The target is a GnaT-family acetyltransferase from Eubacteriales. Its site for the binder comprises two helical stretches and neighbouring loops, where aromatic side chains lie among positively charged ones.

Target sequence: MDFIVREAKLSDLDNILKLWRELSVDQLGKDNYYKGSLEFNCGDRQIKESIINDNCGIFVVEYNEEIHGFVEVWINRKDFAFEHNDYAYILHYYINENGRNVRNIFSIIYHLYKIAEEWAISKGKPYIISDAFEHNERIVKFLRRVGVSKYKTRMVRKI

Starting minibinder, 75 residues: LSKPLKELMELLEDIFRENGDSEKEVDKLAKDYIKYIKKTLPDVDLKNVEVGTPDYDKLFKATADFLNEYAKENN

In silico complex, binder last:
Amino acid sequence: MDFIVREAKLSDLDNILKLWRELSVDQLGKDNYYKGSLEFNCGDRQIKESIINDNCGIFVVEYNEEIHGFVEVWINRKDFAFEHNDYAYILHYYINENGRNVRNIFSIIYHLYKIAEEWAISKGKPYIISDAFEHNERIVKFLRRVGVSKYKTRMVRKI
Amino acid sequence: LSKPLKELMELLEDIFRENGDSEKEVDKLAKDYIKYIKKTLPDVDLKNVEVGTPDYDKLFKATADFLNEYAKENN
Repeated sequence: MDFIVREAKLSDLDNILKLWRELSVDQLGKDNYYKGSLEFNCGDRQIKESIINDNCGIFVVEYNEEIHGFVEVWINRKDFAFEHNDYAYILHYYINENGRNVRNIFSIIYHLYKIAEEWAISKGKPYIISDAFEHNERIVKFLRRVGVSKYKTRMVRKI
Repeated sequence: LSKPLKELMELLEDIFRENGDSEKEVDKLAKDYIKYIKKTLPDVDLKNVEVGTPDYDKLFKATADFLNEYAKENN
């Protein structure tokens, strides 16, 4: 009850960028292969473009008048893949849990997922795809329980 | 209980444990959750509900609703 999920606005840009940087730092700390864009200036342009792009939906969770999480969903990505037009792709997903009661985190995740799913449906997409790093246990557990099936596995070996 | 319901309950319990809640609080959560689900979804066959069905979608939404209310009442 004490949170709202909604579409991002341009006025949210600085807050979304802060969360995006937190996501990147968190991923870097967990994965030696992750080189994410720690050059944060490119993120500014990307997120600003994403907010106004008809092929991108950014949705935020707001709690106590602060943005604490976001999801970024893309359709019609300019990519080689055969079937990218049939899917909505969840590119980024992050919730900041610092300084808050996280007992309702499942509810927050659920509502962020549902607004993204509803947006994908409104764009005529019959499938939604997400990638998750195996070390992100909470999101992997959530995706499996919401009914997202394993589709492709990326495997890695250091040689 | 069906496997999907048990897995949902496990996920909620893990969230509370990660928040630092005691095993006593987690046990109370589990009891209250089942009570709420039975009251809220009397027409759903909780023994046989399967992921990917409308009844499971009701269960999943009710689980989110439960936690949102539970977090407010037990702060």

All structures and outcomes here were computed, so they are plausible predictions that no experiment has checked.

In the starting design, binder helices 1 and 3 gathered around target F106, with salt bridges to target R103, R138 and K141 at the edges. Below, M1, D2, F3 and all residues numbered 100 or higher are the target's; the rest are the binder's. Each mutant was made from, and compared with, the current lead, initially the starting design.

## Mutant 1

Replacing K with D at position 61 gave a predicted loss. The helix 3 lysine had rested against target Y110. The mutant could not be placed reliably on the target, leaving the cause unclear.

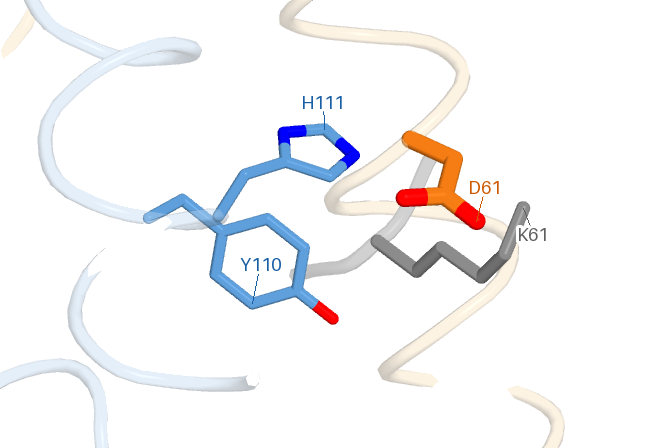
K to D at position 61, with the old side chain gray, the new one orange, and target Y110 and H111 blue. These views use one predicted model apiece and draw its polar contacts as dashes; a bond that most other predictions lack is treated as absent in the text.

## Mutant 2

L to Y at position 8, together with K to W at position 72, ranked far worse. L8 in helix 1 had touched target F106, and K72 in helix 3 had touched M1. No trustworthy model of the complex emerged, and neither replacement could be singled out.

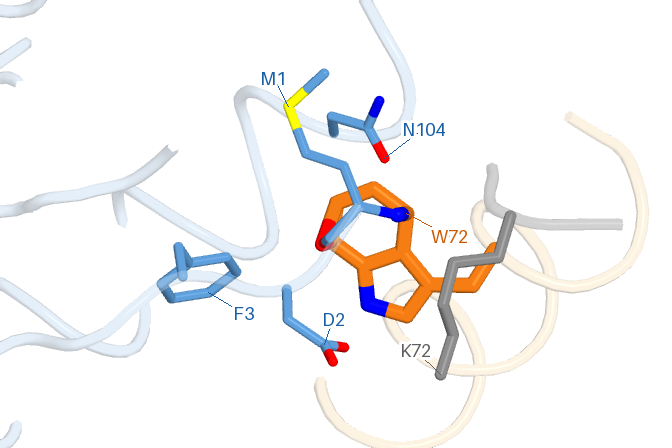
K to W at position 72, near target M1, D2, F3 and N104.

## Mutant 3

A to F at position 64 left the ranking about the same. The ring kept alanine's contacts with target F106 and Y110 and reached F142, but the backbone hydrogen bond to S107 disappeared, and binder L8 and L11 lost touch with F106. These changes may have cancelled out.

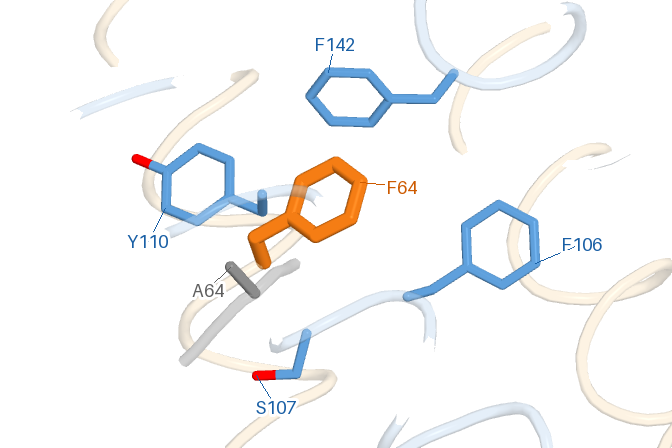
A to F at position 64, among target F106, S107, Y110 and F142.

## Mutant 4

F to L at position 60 produced a large predicted gain and became the current lead. The helix 3 phenylalanine had contacted target F106, Y110, F142, R145 and V146; leucine kept only Y110 and V146. Elsewhere, binder N19 and N68 gained hydrogen bonds to R103 and N104, while D14 lost its salt bridge to K141. A smaller hydrophobic side chain may have let the helices settle more comfortably.

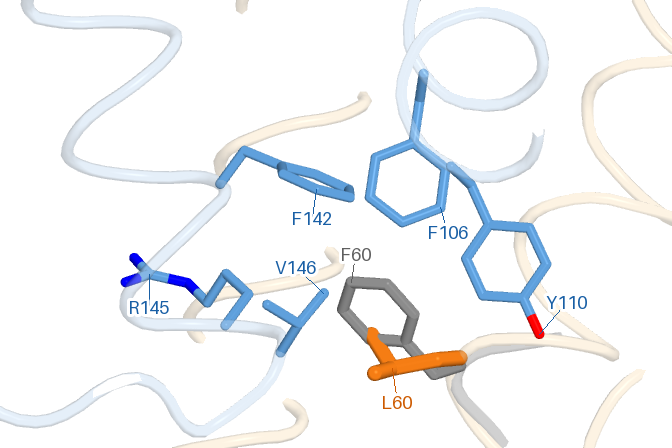
F to L at position 60, with target F106, Y110, F142, R145 and V146.

## Mutant 5

With L to F at position 8 and K to V at position 72, the design scored far below the current lead. Phenylalanine touched target F106 and R145 as leucine had. Valine gave up the salt bridge that K72 now made with target D2, and binder N19 lost hold of R103. Either replacement could have been responsible.

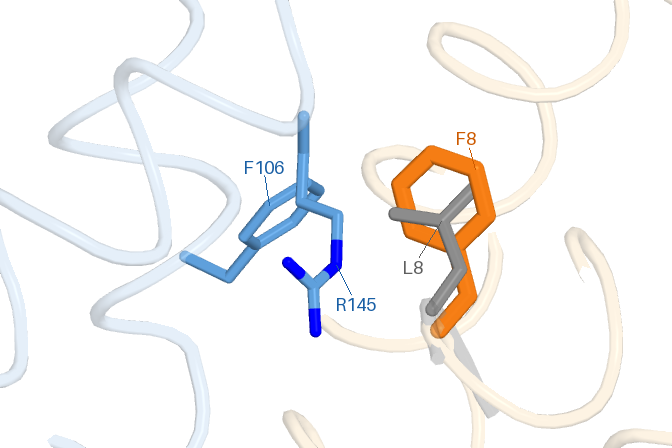
L to F at position 8, beside target F106 and R145.

## Mutant 6

K to D at position 61, this time alongside L60, made no appreciable difference to the ranking. Aspartate stayed against target Y110 and added a hydrogen bond to it, while binder N19 lost its bond to R103. The same replacement had ranked worse earlier, so its effect apparently depended on the surrounding sequence.

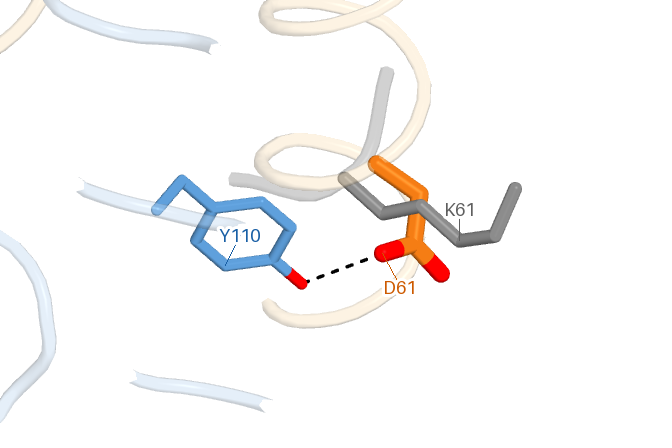
K to D at position 61, next to target Y110.

## Mutant 7

T to W at position 63 and N to Q at position 75 made a poorer predicted binder. Tryptophan retained threonine's contact with target F106, but binder L8 and L11 lost theirs, suggesting crowding. At the chain's end, glutamine dropped asparagine's hydrogen bond to R103, which may also have mattered.

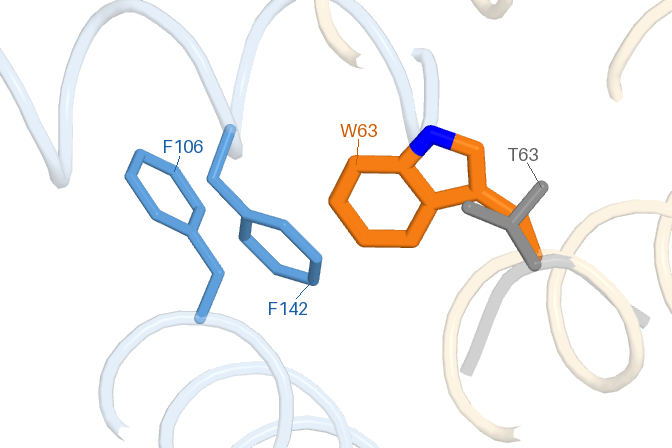
T to W at position 63, with target F106 and F142.

## Mutant 8

V to E at position 51 scored about level with the current lead. The loop valine had only grazed the target, whereas glutamate formed salt bridges with R144 and R145. Exposed charge pairs often barely repay the cost of shedding water, a possible reason they added nothing here.

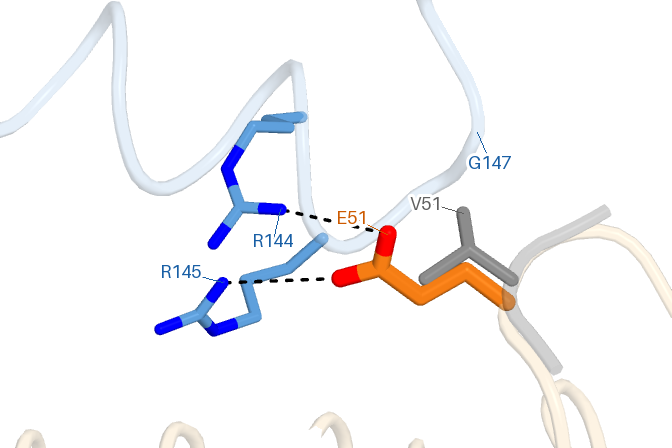
V to E at position 51, near target R144, R145 and G147.

## Mutant 9

L to Y at position 67 was expected to hurt binding. Leucine had lain against target N104 and F106; tyrosine kept both and added a hydrogen bond to the R103 backbone. Despite that bond, the ring may have been too bulky for this part of helix 3.

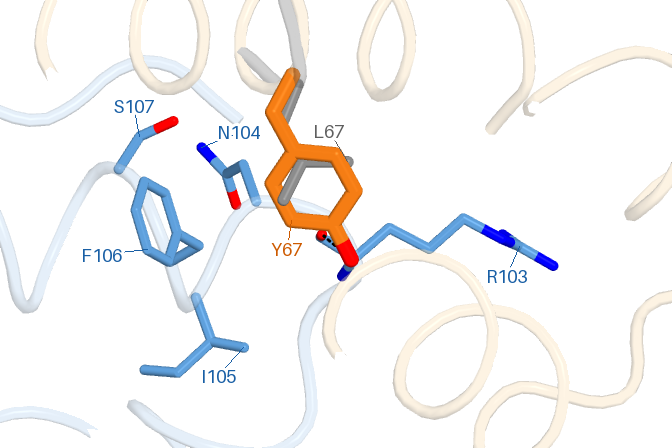
L to Y at position 67, alongside target R103 through S107.

## Mutant 10

Changing Y to R at position 56 had little effect on the ranking. Tyrosine had leaned on target R145 and hydrogen-bonded to its backbone, while arginine hardly reached it. Those contacts therefore seemed dispensable.

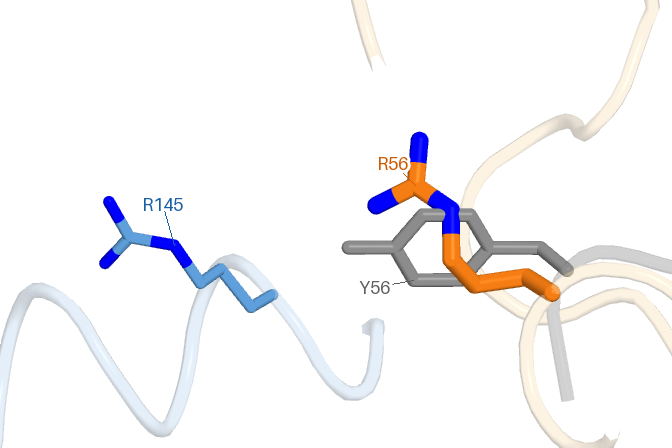
Y to R at position 56, beside target R145.

## Mutant 11

L to A at position 8 brought a large predicted loss. Leucine had spanned target F106 and R145, but alanine merely brushed R145, and binder N19 lost its contacts with R103. A methyl group was probably too short to fill this space.

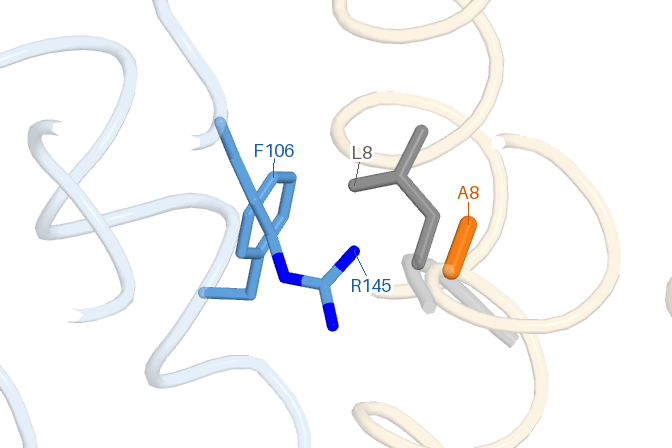
L to A at position 8, with target F106 and R145.

## Mutant 12

A to L at position 64, paired with N to G at position 68, ranked far worse. Leucine still met target F106, S107 and Y110, but both positions lost their backbone hydrogen bonds to S107, and glycine also gave up asparagine's bond to N104. Glycine tends to destabilize helices as well, although the pairing left each replacement's share unknown.

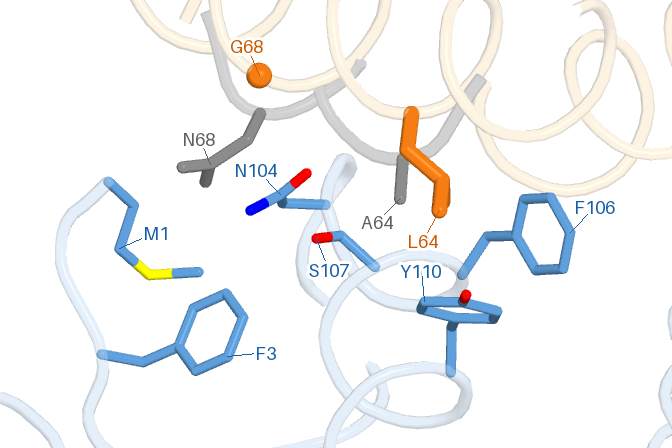
A to L at position 64 and N to G at position 68, near target N104, F106, S107 and Y110.

## Mutant 13

L to D at position 11 and N to H at position 19 yielded a better predicted binder, and both were carried forward. Where leucine had touched target F106, aspartate formed salt bridges with K141 and R145. Further along helix 1, asparagine had contacted R103; histidine lay against V102 and R103 and hydrogen-bonded to N101 and the V102 backbone. Charge pairing, broader loop contact or both could explain the gain.

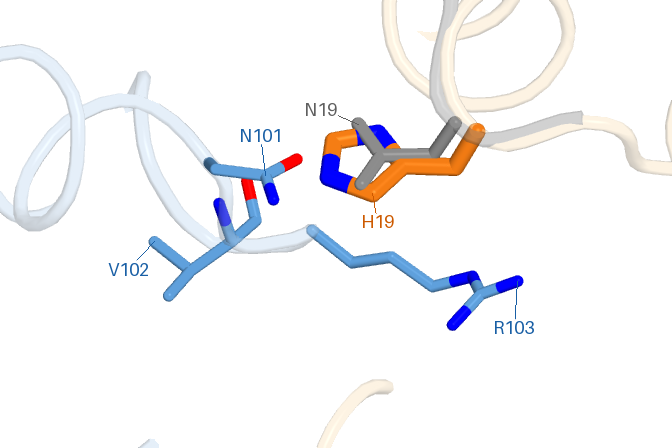
N to H at position 19, with target N101, V102 and R103.

## Mutant 14

L to A at position 67 scored above the current lead and took its place. Alanine nearly lost leucine's contacts with target N104 and F106, yet binder I15 and L60 now reached F106, and H19 gained a backbone hydrogen bond to R103. Together with the loss for tyrosine, this suggested that less bulk here let other residues approach.

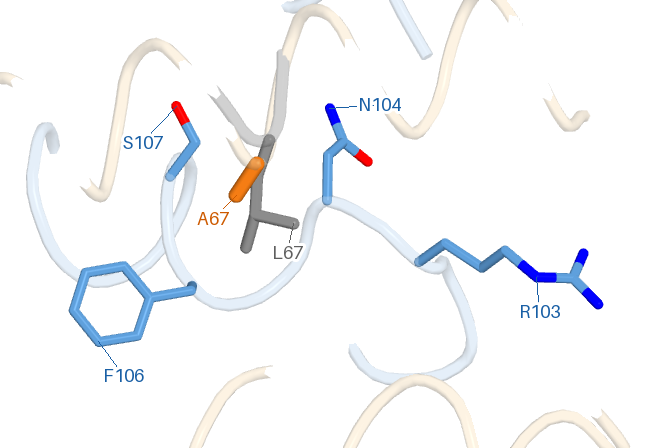
L to A at position 67, near target R103, N104, F106 and S107.

## Mutant 15

L to Y at position 8 with N to Y at position 74 ranked about the same, and neither was kept. Y8 preserved leucine's contacts and hydrogen-bonded to the target R145 backbone, while Y74 rested on R103, which asparagine had scarcely reached. Losses elsewhere, including the salt bridge from binder K72 to target D2, may have offset this. A ring at position 8 was thus tolerated in at least one setting.

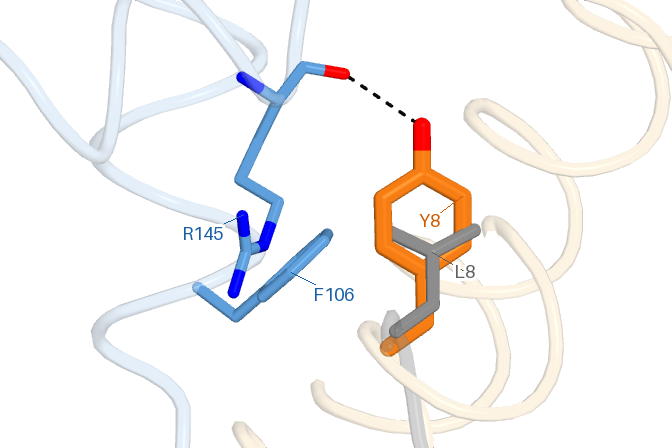
L to Y at position 8, beside target F106 and R145.

## Mutant 16

L to Q at position 60 was expected to hurt binding greatly. Glutamine kept target Y110 and V146 and hydrogen-bonded to the R145 backbone, but lost F106. Burying a polar amide among hydrophobic side chains probably cost more than the bond returned.

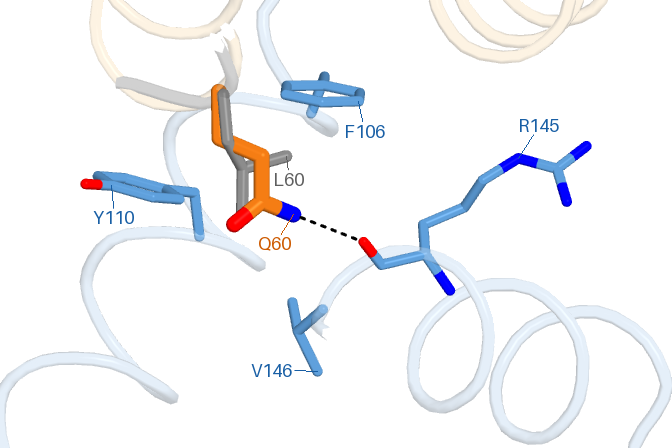
L to Q at position 60, among target F106, Y110, R145 and V146.

## Mutant 17

H to Y at position 19 was essentially neutral in the ranking, so histidine stayed. Tyrosine covered target N101, V102 and R103 without histidine's hydrogen bonds, while binder N74 gained a backbone bond to R103. Covering this loop may have mattered more than the particular bonds made.

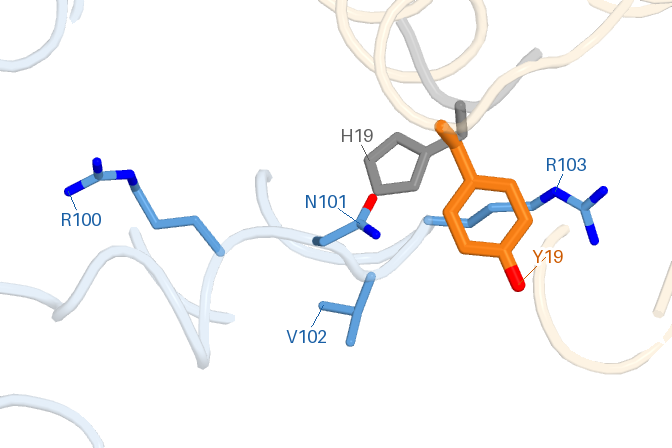
H to Y at position 19, alongside target R100 through R103.

## The resulting design and its lessons

The best design overall: LSKPLKELMEDLEDIFREHGDSEKEVDKLAKDYIKYIKKTLPDVDLKNVEVGTPDYDKLLKATADFANEYAKENN

It carried L to D at position 11, N to H at position 19, F to L at position 60 and L to A at position 67. It ranked far better than the start, with a confidently modelled interface.

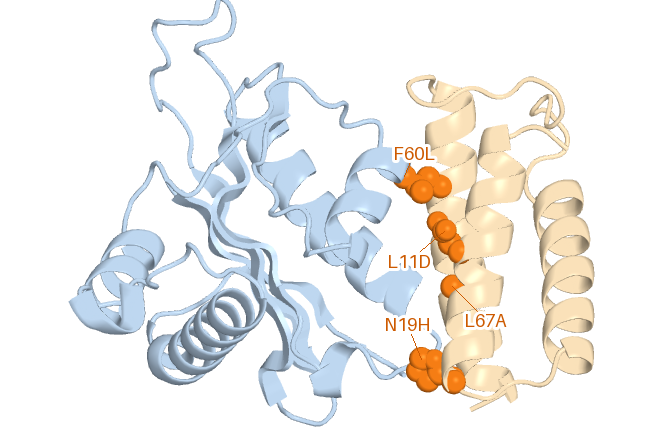
The final complex, with the target pale blue, the binder pale orange and the side chains that differ from the start as orange spheres.

The predictions favored a hydrophobic centre around target F106 and Y110, supplied by binder L8, L12, I15, L60, T63 and A64. Position 60 did best with leucine, position 8 needed more bulk than alanine, and position 67 preferred a small side chain. At the rim, they favored the combination of an acid at position 11, facing target K141 and R145, and a ring at position 19, against the N101 to R103 loop. Binder D21, N68 and K72 added polar links to target R103, N104 and D2, though none was tested alone.

The predictions argued against phenylalanine or glutamine at position 60 and tyrosine at position 67. Less certainly, because they came in pairs, tryptophan at position 63, glycine at position 68 and hydrophobic replacements at position 72 were also disfavored. Extra hydrogen bonds or salt bridges did not by themselves ensure a predicted gain; a good fit around F106 appeared to count for more.